A binder for the DUF952 domain-containing protein of Alphaproteobacteria faced a chemically mixed site. Methionine, phenylalanine, proline and leucine side chains offered nonpolar surface to bury, but they lay among glutamates and an arginine, charged groups that are costly to strip of water unless given a partner. The problem was to cover the first kind of surface while accommodating the second.

Target sequence: MLLTALFIYKICTVAEWETFQNSGSFAGNTLDQETGYLHLSLPRQLPRIVEKYFGSQDGIVFLKISLEKVKENLKWEPNSKGDLFPHFYGILERDHVEEVFETLEEVLAQDPMEAFEKD

Starting binder, a minibinder of 76 residues: SEERRRRVEEVRAKIRQVLRELEAVRDPELKARIERILAAIAEELKDPEAGPETLRAYMRIAELLLEIVRAAIAAQ

Here is the predicted structure of the unmutated complex.
Amino acid sequence: MLLTALFIYKICTVAEWETFQNSGSFAGNTLDQETGYLHLSLPRQLPRIVEKYFGSQDGIVFLKISLEKVKENLKWEPNSKGDLFPHFYGILERDHVEEVFETLEEVLAQDPMEAFEKD
Amino acid sequence: SEERRRRVEEVRAKIRQVLRELEAVRDPELKARIERILAAIAEELKDPEAGPETLRAYMRIAELLLEIVRAAIAAQ
């Protein structure tokens, strides 16, 4: 059951996003390719991902991903702490990207009531 | 660090402010949702791995929730 509209995101470097725009598709970063799926995130998961894997918001963008267009290839799989993350088993296409944000604050402002929803 | 402790306390202070003003919200479902979100943030603040980017994000969420609380009060 979908309790609310889910917003899901892919974090990219600015360079990755430029390449994605130019080629029309994105097969993932090094970690994504090593695991065999693209690592997407819910808004509530983004702060820790930025901190842990990117260190800061310098040089990254947040791609809002169309749940409708990617849902057939999403699997919700746990990390080491049991939190379920949306893993995308496919290649992102340009029309999967609904919106691009430069800051985490902009992303979280999209729906602050959903930022830490634990449903 | 000293800076991290200061940021954590700033977020906690904002949470306390939101909870105080939330008392005036009559909508029980909205009140319960905001309380759950604030409780989740408060729990996350206990994690020493929550660094400056994460703490800044938590402060921003608390600030946005305060705006929602104030709008709800003004509308009732």

All structures and outcomes described here were computed by prediction rather than measured.

The starting binder lay across the site with its second and third helices. Helix 2 met the target's Met113 and Phe116, with salt bridges to Glu114, Glu117 and Arg48. Helix 3 ran from the target's Pro47 and Glu51, past Glu105 and Leu108, to Pro112. Each mutant was made from the working design, the best obtained up to that point, and compared with it. All mutations were in the binder.

## Mutant 1: position 33

For R33G, predicted binding to the target was much lower. Arg33, in helix 2, had rested against the target's Met113, hydrogen-bonded to its backbone, and formed salt bridges with Glu114 and Glu117. Glycine can supply none of these side-chain interactions and also tends to destabilize helices. Either effect may explain why the mutant could not be placed reliably on the target. The starting design was kept.

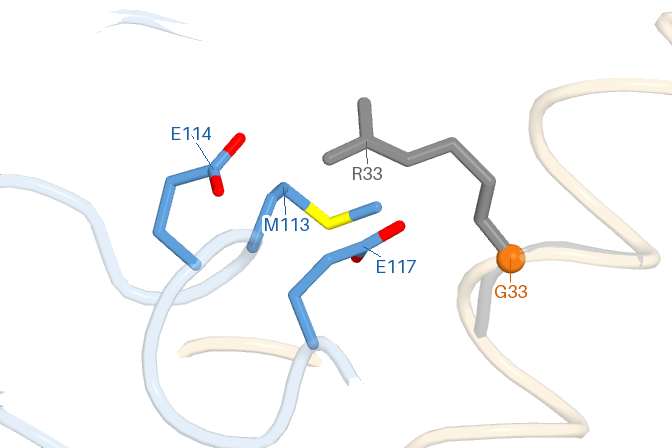
R33G overlaid on the earlier design's pose near target Met113, Glu114 and Glu117, with the old side chain gray, the new one orange and target residues blue. Only one of the repeated predictions is pictured each time, with dashes for its possible hydrogen bonds; some don't hold up in repeat predictions, and the text doesn't count them.

## Mutant 2: positions 56, 60 and 64

R56Q, R60L and L64S together gave what was likely a poorer binder than the working design. In helix 3, Arg56 had grazed the target's Gln57 and Glu105, Arg60 had lain against Glu105, and Leu64 had covered Ala109 and Pro112. The mutant, which had no dependable pose, gave up positive charge near a glutamate and put a small polar group over nonpolar surface. The loss could not be assigned to any one mutation, and all were discarded.

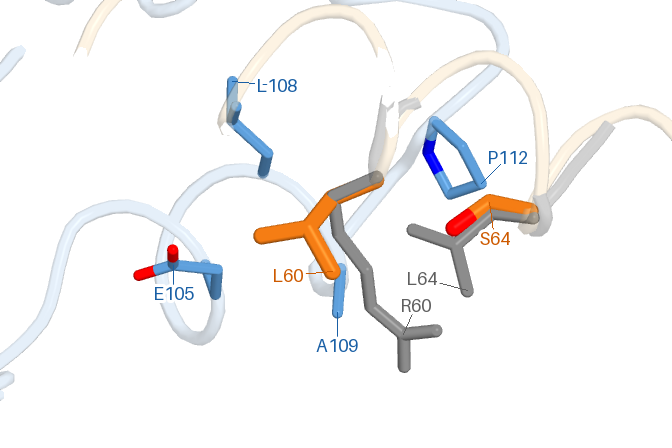
L64S and R60L overlaid on the earlier design's pose, with target Glu105, Leu108, Ala109 and Pro112.

## Mutant 3: position 60

Versus the working design, R60H was predicted to bind far worse. Histidine is shorter than arginine and mostly neutral, so it may have been a poor substitute against the target's Glu105. The mutant's placement was too uncertain to confirm this, and Arg60 stayed.

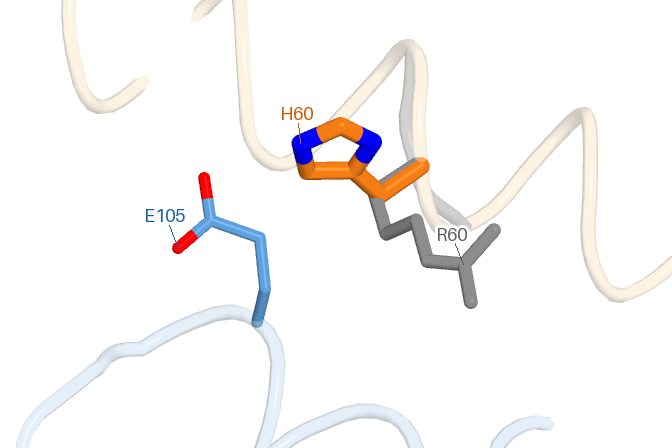
R60H superimposed on the earlier design's pose, beside target Glu105.

## Mutant 4: position 54

T54V, when placed in the working design, appeared favorable to predicted binding. Thr54, early in helix 3, had touched the target's Pro47 and hydrogen-bonded to its backbone. Valine has nearly the same shape, with a methyl group in place of the hydroxyl. It gave up that bond but nestled against the target's Pro47, Arg48 and Glu51, while keeping a backbone hydrogen bond to Glu51.

The carbon-rich stems of charged side chains are useful packing surfaces, and covering them was probably worth more than the hydroxyl's bond. Elsewhere, the binder's Arg36 gained a salt bridge with the target's Glu117. T54V was carried forward.

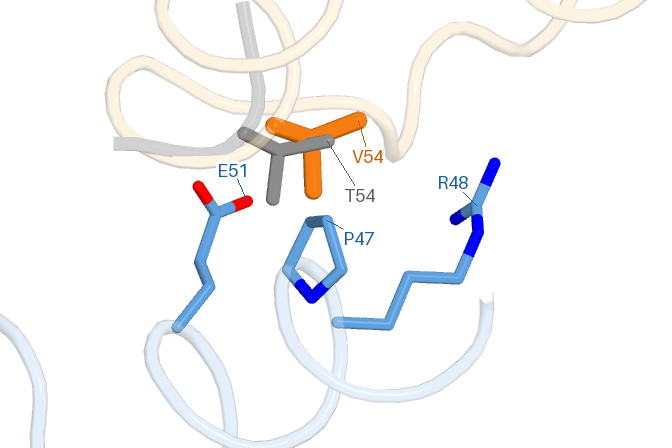
T54V among target Pro47, Arg48 and Glu51.

## Mutant 5: positions 53, 61 and 68

Against the working design, E53D, I61F and I68G were predicted to leave a much poorer binder. All lay in helix 3. Glu53 had contacted the target's Val50, Glu51, Ser56 and Gln57, whereas Asp53 held no consistent contact. Ile61 had sat against the target's Leu108 and Phe116, but Phe61 met its Arg44 instead. Gly68 only brushed Met113, where isoleucine had covered both that residue and Pro112.

The whole binder shifted. Its Ile37 and Arg33 lost their packing against the target's Met113, and Arg33 lost its salt bridge to Glu114 while gaining one to Asp119. Added bulk in the middle of the helix and lost bulk on either side may have upset the fit jointly. The mutant was rejected.

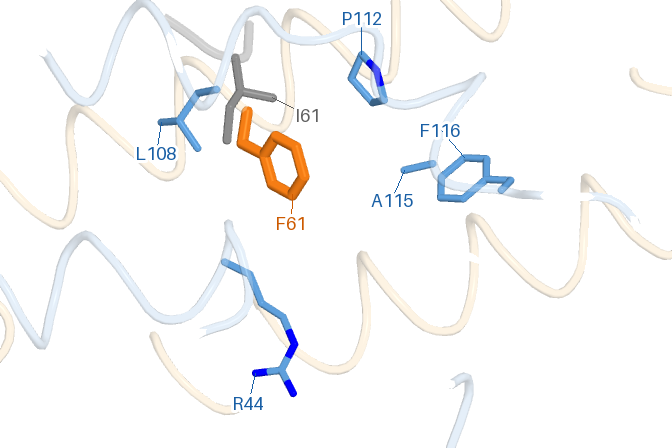
I61F with target Arg44, Leu108, Pro112, Ala115 and Phe116.

## Mutant 6: position 36

Under R36S, modelled binding to the target was far worse, and no trustworthy pose emerged. Serine could not reproduce the salt bridge from Arg36, in helix 2, to the target's Glu117. That loss may have mattered in this background, but one substitution could not establish that the bridge was essential. The working design was unchanged.

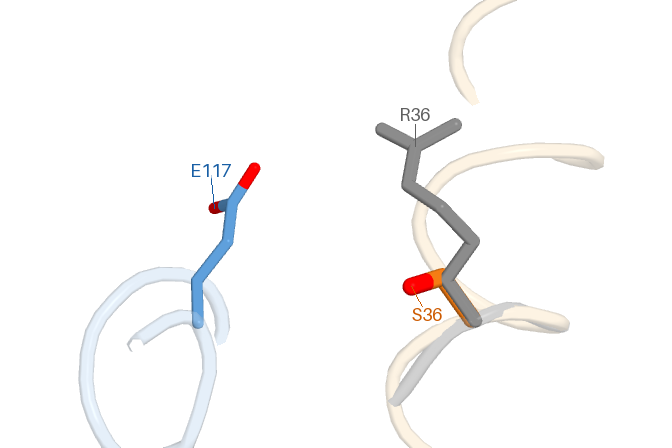
R36S overlaid on the earlier design's pose, near target Glu117.

## Mutant 7: positions 33, 44 and 57

For the combination of R33H, E44D and A57S, predicted binding was much lower. Histidine removed the long cation that had paired with the target's Glu114 and Glu117. Aspartate shortened the helix 2 side chain that had bridged to the target's Arg48, and serine added a hydroxyl where Ala57, in helix 3, had touched the target's Pro47. Each was a plausible liability, but they were not separated and the pose was unreliable. None was kept.

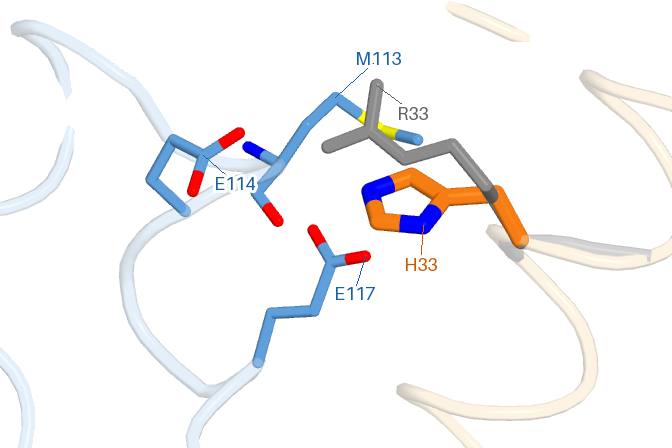
R33H superimposed on the earlier design's pose, with target Met113, Glu114 and Glu117.

## Mutant 8: position 60

R60L on its own gave what was likely a far poorer binder than the working design, with no dependable placement. Leucine, branched and wholly nonpolar, offered the target's Glu105 neither the reach nor the polar tip of arginine. Together with the histidine result, this suggested that the position needed a longer side chain. The mutation was dropped.

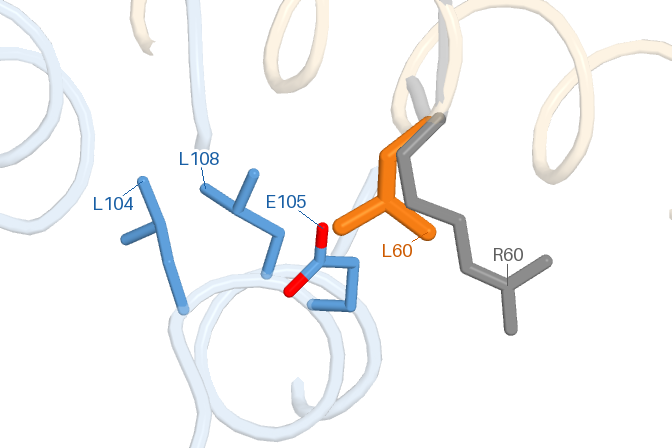
R60L overlaid on the earlier design's pose, with target Leu104, Glu105 and Leu108.

## Mutant 9: position 68

Versus the working design, I68L was expected to bind far worse. Ile68, late in helix 3, had rested on the target's Pro112 and Met113. Leucine has the same atoms but branches one carbon farther from the backbone, so shape may have mattered here. The mutant yielded no reliable pose, and the contacts did not explain so large an effect. Isoleucine was retained.

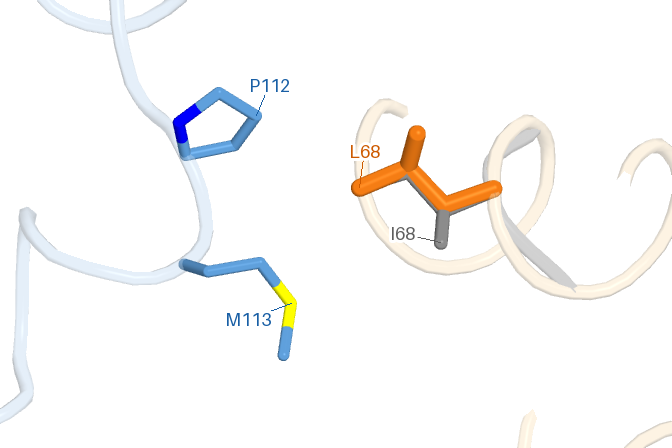
I68L laid over the earlier design's pose, beside target Pro112 and Met113.

## Mutant 10: positions 51, 58 and 64

G51D, Y58F and L64Y, when placed in the working design, appeared strongly unfavorable to predicted binding. The binder's Gly51, in the loop before helix 3, had made a backbone hydrogen bond to the target's Glu51, and aspartate would bring a like charge close to it. Tyr58, which lay against the target's Phe116, lost its hydroxyl, while Leu64 gave way to a bulkier ring over the target's Ala109 and Pro112. Repulsion or crowding could have been responsible, but the complex was too uncertain to tell. The set was discarded.

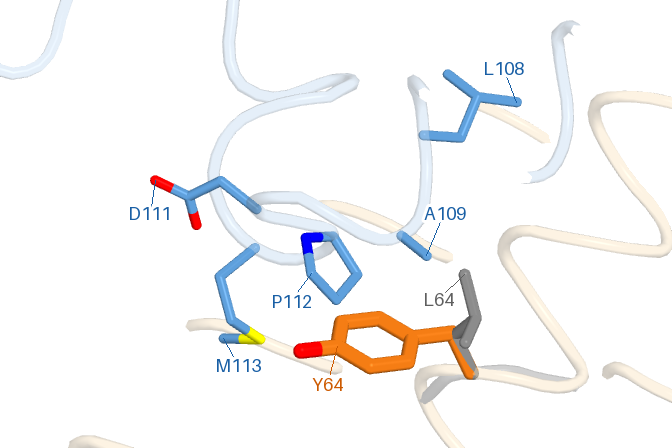
L64Y overlaid on the earlier design's pose, with target Leu108, Ala109, Asp111, Pro112 and Met113.

## Mutant 11: position 53

Against the working design, E53D alone was predicted to leave a poorer binder. The backbone hydrogen bond to the target's Glu51 survived, but the shorter side chain lost its packing against Val50, Glu51 and Ser56 and its hydrogen bond to Gln57. Its carboxylate now sat close to that of Glu51. Removing one methylene group thus seemed to trade useful surface for charge repulsion, and the mutation was not adopted.

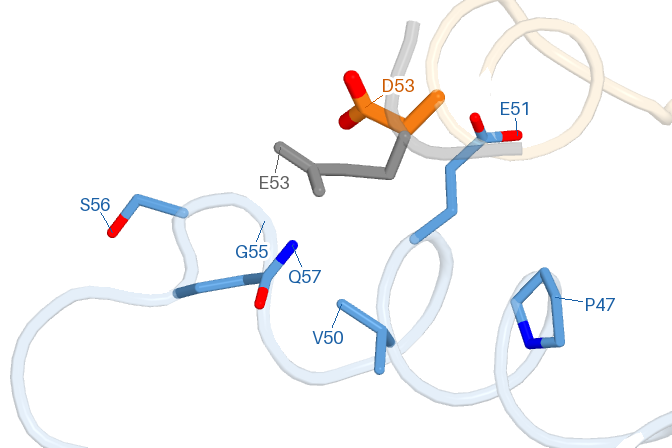
E53D with target Pro47, Val50, Glu51, Gly55, Ser56 and Gln57.

## Mutant 12: position 65

Under L65F, modelled binding to the target was better. Leu65, in helix 3, had scarcely reached the target's Met113, whereas phenylalanine lay against both Pro112 and Met113. Proline rings and methionine side chains are good partners for an aromatic face, and the ring probably filled space left open by leucine.

Other contacts adjusted. The binder's Ile37 gained the target's Phe116 and Arg60 formed a salt bridge with Glu105, while Ile68 lost Met113 and Glu53 lost its hydrogen bond to Gln57. L65F joined T54V in the working design.

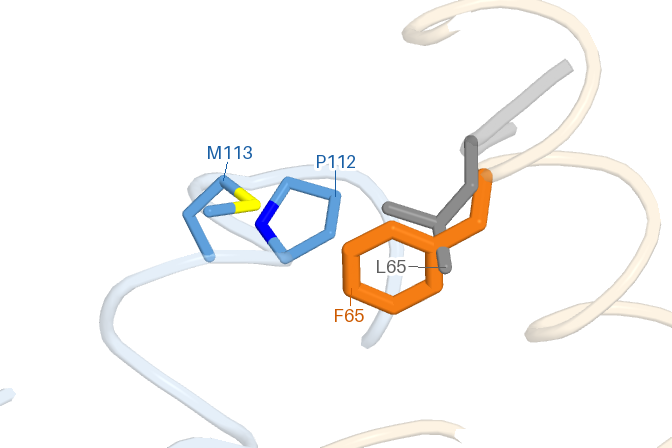
L65F beside target Pro112 and Met113.

## Mutant 13: position 53

For E53I, predicted binding to the target was higher. Glu53 had by then been leaning on the target's Glu51 and Ser56. Isoleucine kept the backbone hydrogen bond to Glu51 and fitted against Val50, Glu51 and Gly55. Read alongside E53D, this suggested that the position benefited from nonpolar bulk and the absence of negative charge. The gain came despite the loss of Val54's backbone bond to the target's Glu51 and Arg60's bridge to Glu105. E53I was carried forward.

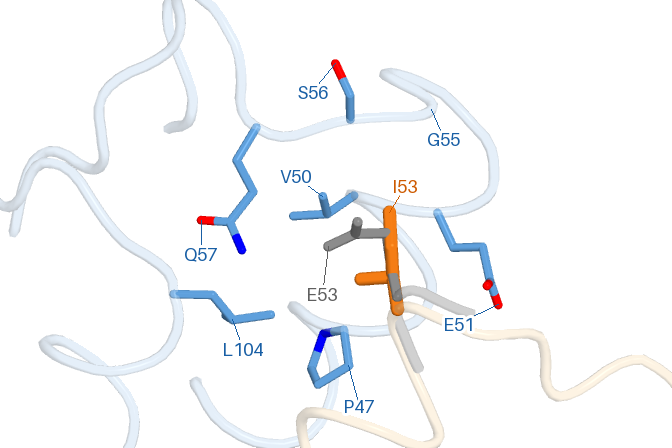
E53I with target Pro47, Val50, Glu51, Gly55, Ser56, Gln57 and Leu104.

## Mutant 14: positions 36, 50 and 60

R36G, A50I and R60Y together gave what was likely a better binder than the working design. Gly36 gave up the salt bridge to the target's Glu117 and made no lasting contact. Ile50, in the loop, only skimmed the target's Arg48 and Glu51, as alanine had. Tyr60 lay across the target's Glu105 and Ala109, where arginine had been making only marginal contact with Glu105. The binder's Ile41 and Tyr58 also gained packing against the target's Phe116.

Tyrosine offers more reach than histidine or leucine, with a broad ring and a polar tip. That made it a plausible contributor, although its effect was not isolated. The result also showed that the Arg36 bridge was dispensable in this setting, so its loss was not a general explanation for R36S. All three mutations were kept.

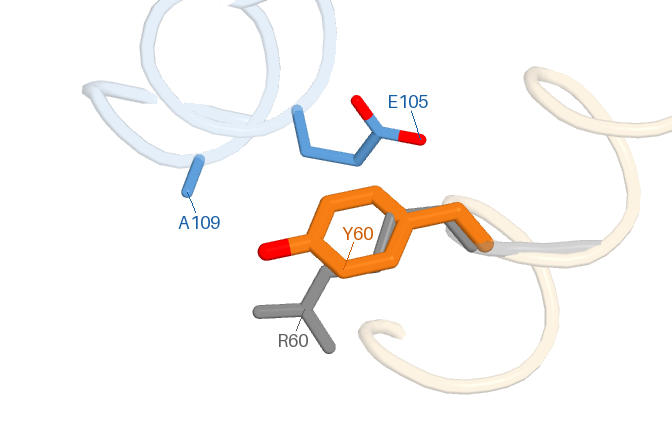
R60Y beside target Glu105 and Ala109.

## Mutant 15: position 37

Versus the working design, I37F was predicted to bind far worse. In helix 2, phenylalanine touched the same target residues as isoleucine: Met113, Phe116 and Glu117. Meanwhile the binder's Tyr60 lost contact with the target's Ala109. The ring may have wedged an already filled space, though these modest changes did not account for the size of the loss. Ile37 stayed.

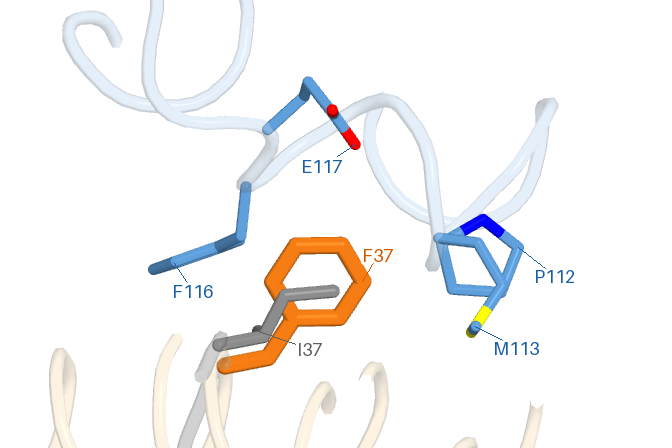
I37F with target Pro112, Met113, Phe116 and Glu117.

## Mutant 16: position 57

A57G, when placed in the working design, appeared strongly unfavorable to predicted binding. The methyl group of Ala57 had sat against the target's Pro47, whereas glycine lost this contact and only grazed Leu108. A small cavity and a more flexible helix 3 probably outweighed the backbone hydrogen bond that Val54 regained to the target's Glu51. Alanine was retained.

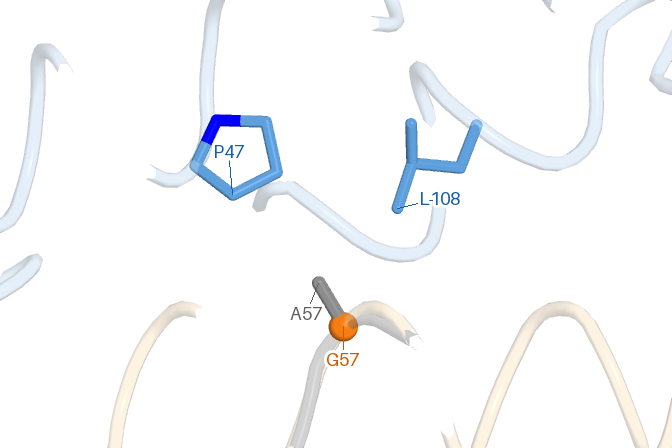
A57G with target Pro47 and Leu108.

## Mutant 17: positions 53, 56 and 65

Against the working design, I53V, R56Y and F65L were predicted to leave a much poorer binder. Val53 kept the target's Val50 and Glu51 and gained Pro47, but lost Gly55, Ser56 and the backbone bond to Glu51. Tyr56 replaced arginine's salt bridge to the target's Glu105 with packing and a hydrogen bond. Leu65 withdrew from the target's Pro112 and hardly met Met113. This last mutation reversed an earlier gain and probably contributed, but the shares were unknown. The mutant was set aside.

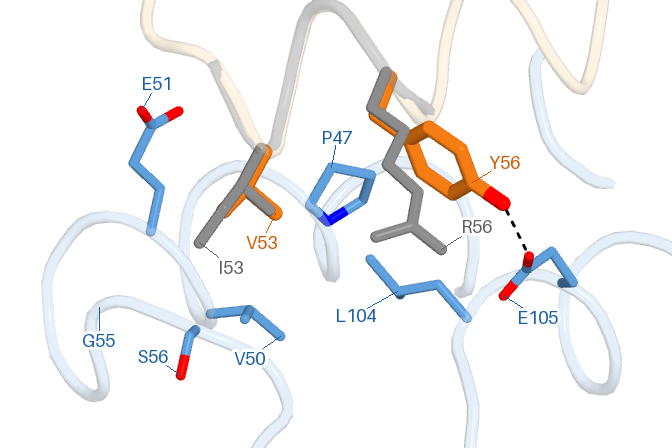
I53V and R56Y with target Pro47, Val50, Glu51, Gly55, Ser56, Leu104 and Glu105.

## Mutant 18: position 33

Under R33L, modelled binding to the target was far worse. Leucine preserved the packing against the target's Met113 but could not form salt bridges with Glu114 and Glu117. Along the same helix, Ile37 lost the target's Glu117 and Ile41 lost Phe116. Because leucine favors helices and still covered Met113, this mutant pointed more clearly than R33G to the value of the positive charge. Arg33 stayed.

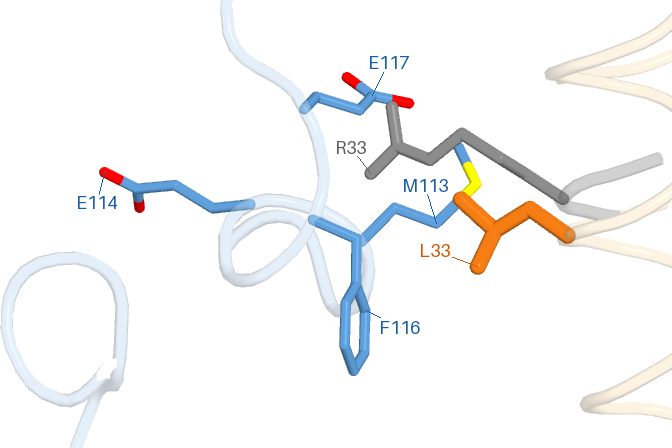
R33L with target Met113, Glu114, Phe116 and Glu117.

## Mutant 19: position 65

For F65Y, predicted binding to the target was lower. Tyrosine kept the contacts with the target's Pro112 and Met113 and added a hydrogen bond to the backbone of Pro112. The contacts alone therefore did not explain the decline. Possibly the new bond failed to repay the cost of removing the hydroxyl from water. Phe65 was retained.

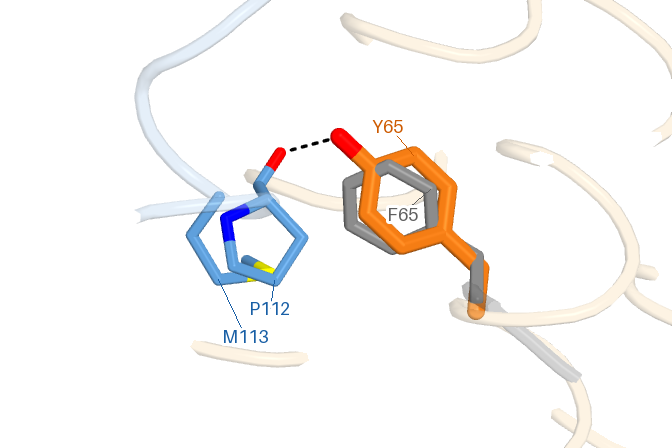
F65Y beside target Pro112 and Met113.

## The resulting design

The best design overall was mutant 14, which carried R36G, A50I, E53I, T54V, R60Y and L65F. It was predicted to bind far better than the starting design, and its interface was modelled with confidence.

Final sequence: SEERRRRVEEVRAKIRQVLRELEAVRDPELKARIEGILAAIAEELKDPEIGPIVLRAYMYIAELFLEIVRAAIAAQ

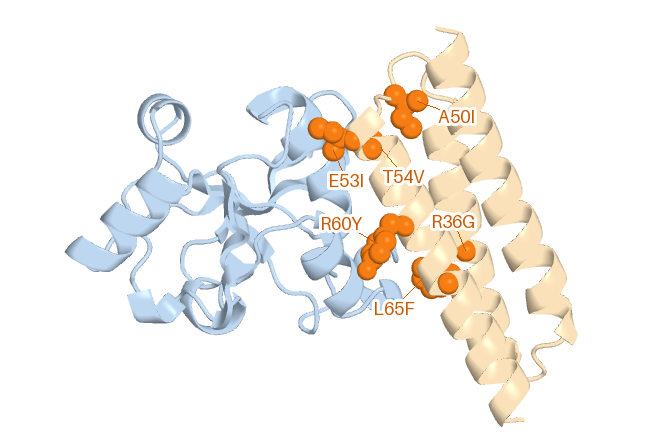
The whole final complex, with the target pale blue, the binder pale orange and side chains that differ from the start shown as orange spheres.

The predictions favored close nonpolar coverage of both ends of the site. Around the target's Pro47, Val50 and Glu51, they preferred branched aliphatic side chains at binder positions 53 and 54 and alanine at 57. Around the target's Pro112, Met113 and Phe116, they preferred phenylalanine at binder position 65 and isoleucine at 37 and 68. The binder's Leu30, Ile34, Ile41, Tyr58, Ile61 and Leu64 completed this surface, although none was tested alone.

Among the charges, the predictions most clearly favored the binder's Arg33 facing the target's Glu114 and Glu117. The final model also paired the binder's Glu44 with the target's Arg48 and Lys118, Asp47 with Arg48, and Arg56 with Glu105. Binder position 60 appeared to suit a long side chain with a polar tip, such as arginine or tyrosine, over the target's Glu105.

The predictions disfavored a short acidic side chain beside the target's Glu51, loss of the charge at binder position 33, glycine at 57, and histidine or leucine at 60. They also disfavored extra bulk at 37, altered branching at 68 and an added hydroxyl at 65. At positions 54 and 65 alike, a well-fitted nonpolar side chain was predicted to serve better than a similar one offering an extra hydrogen bond.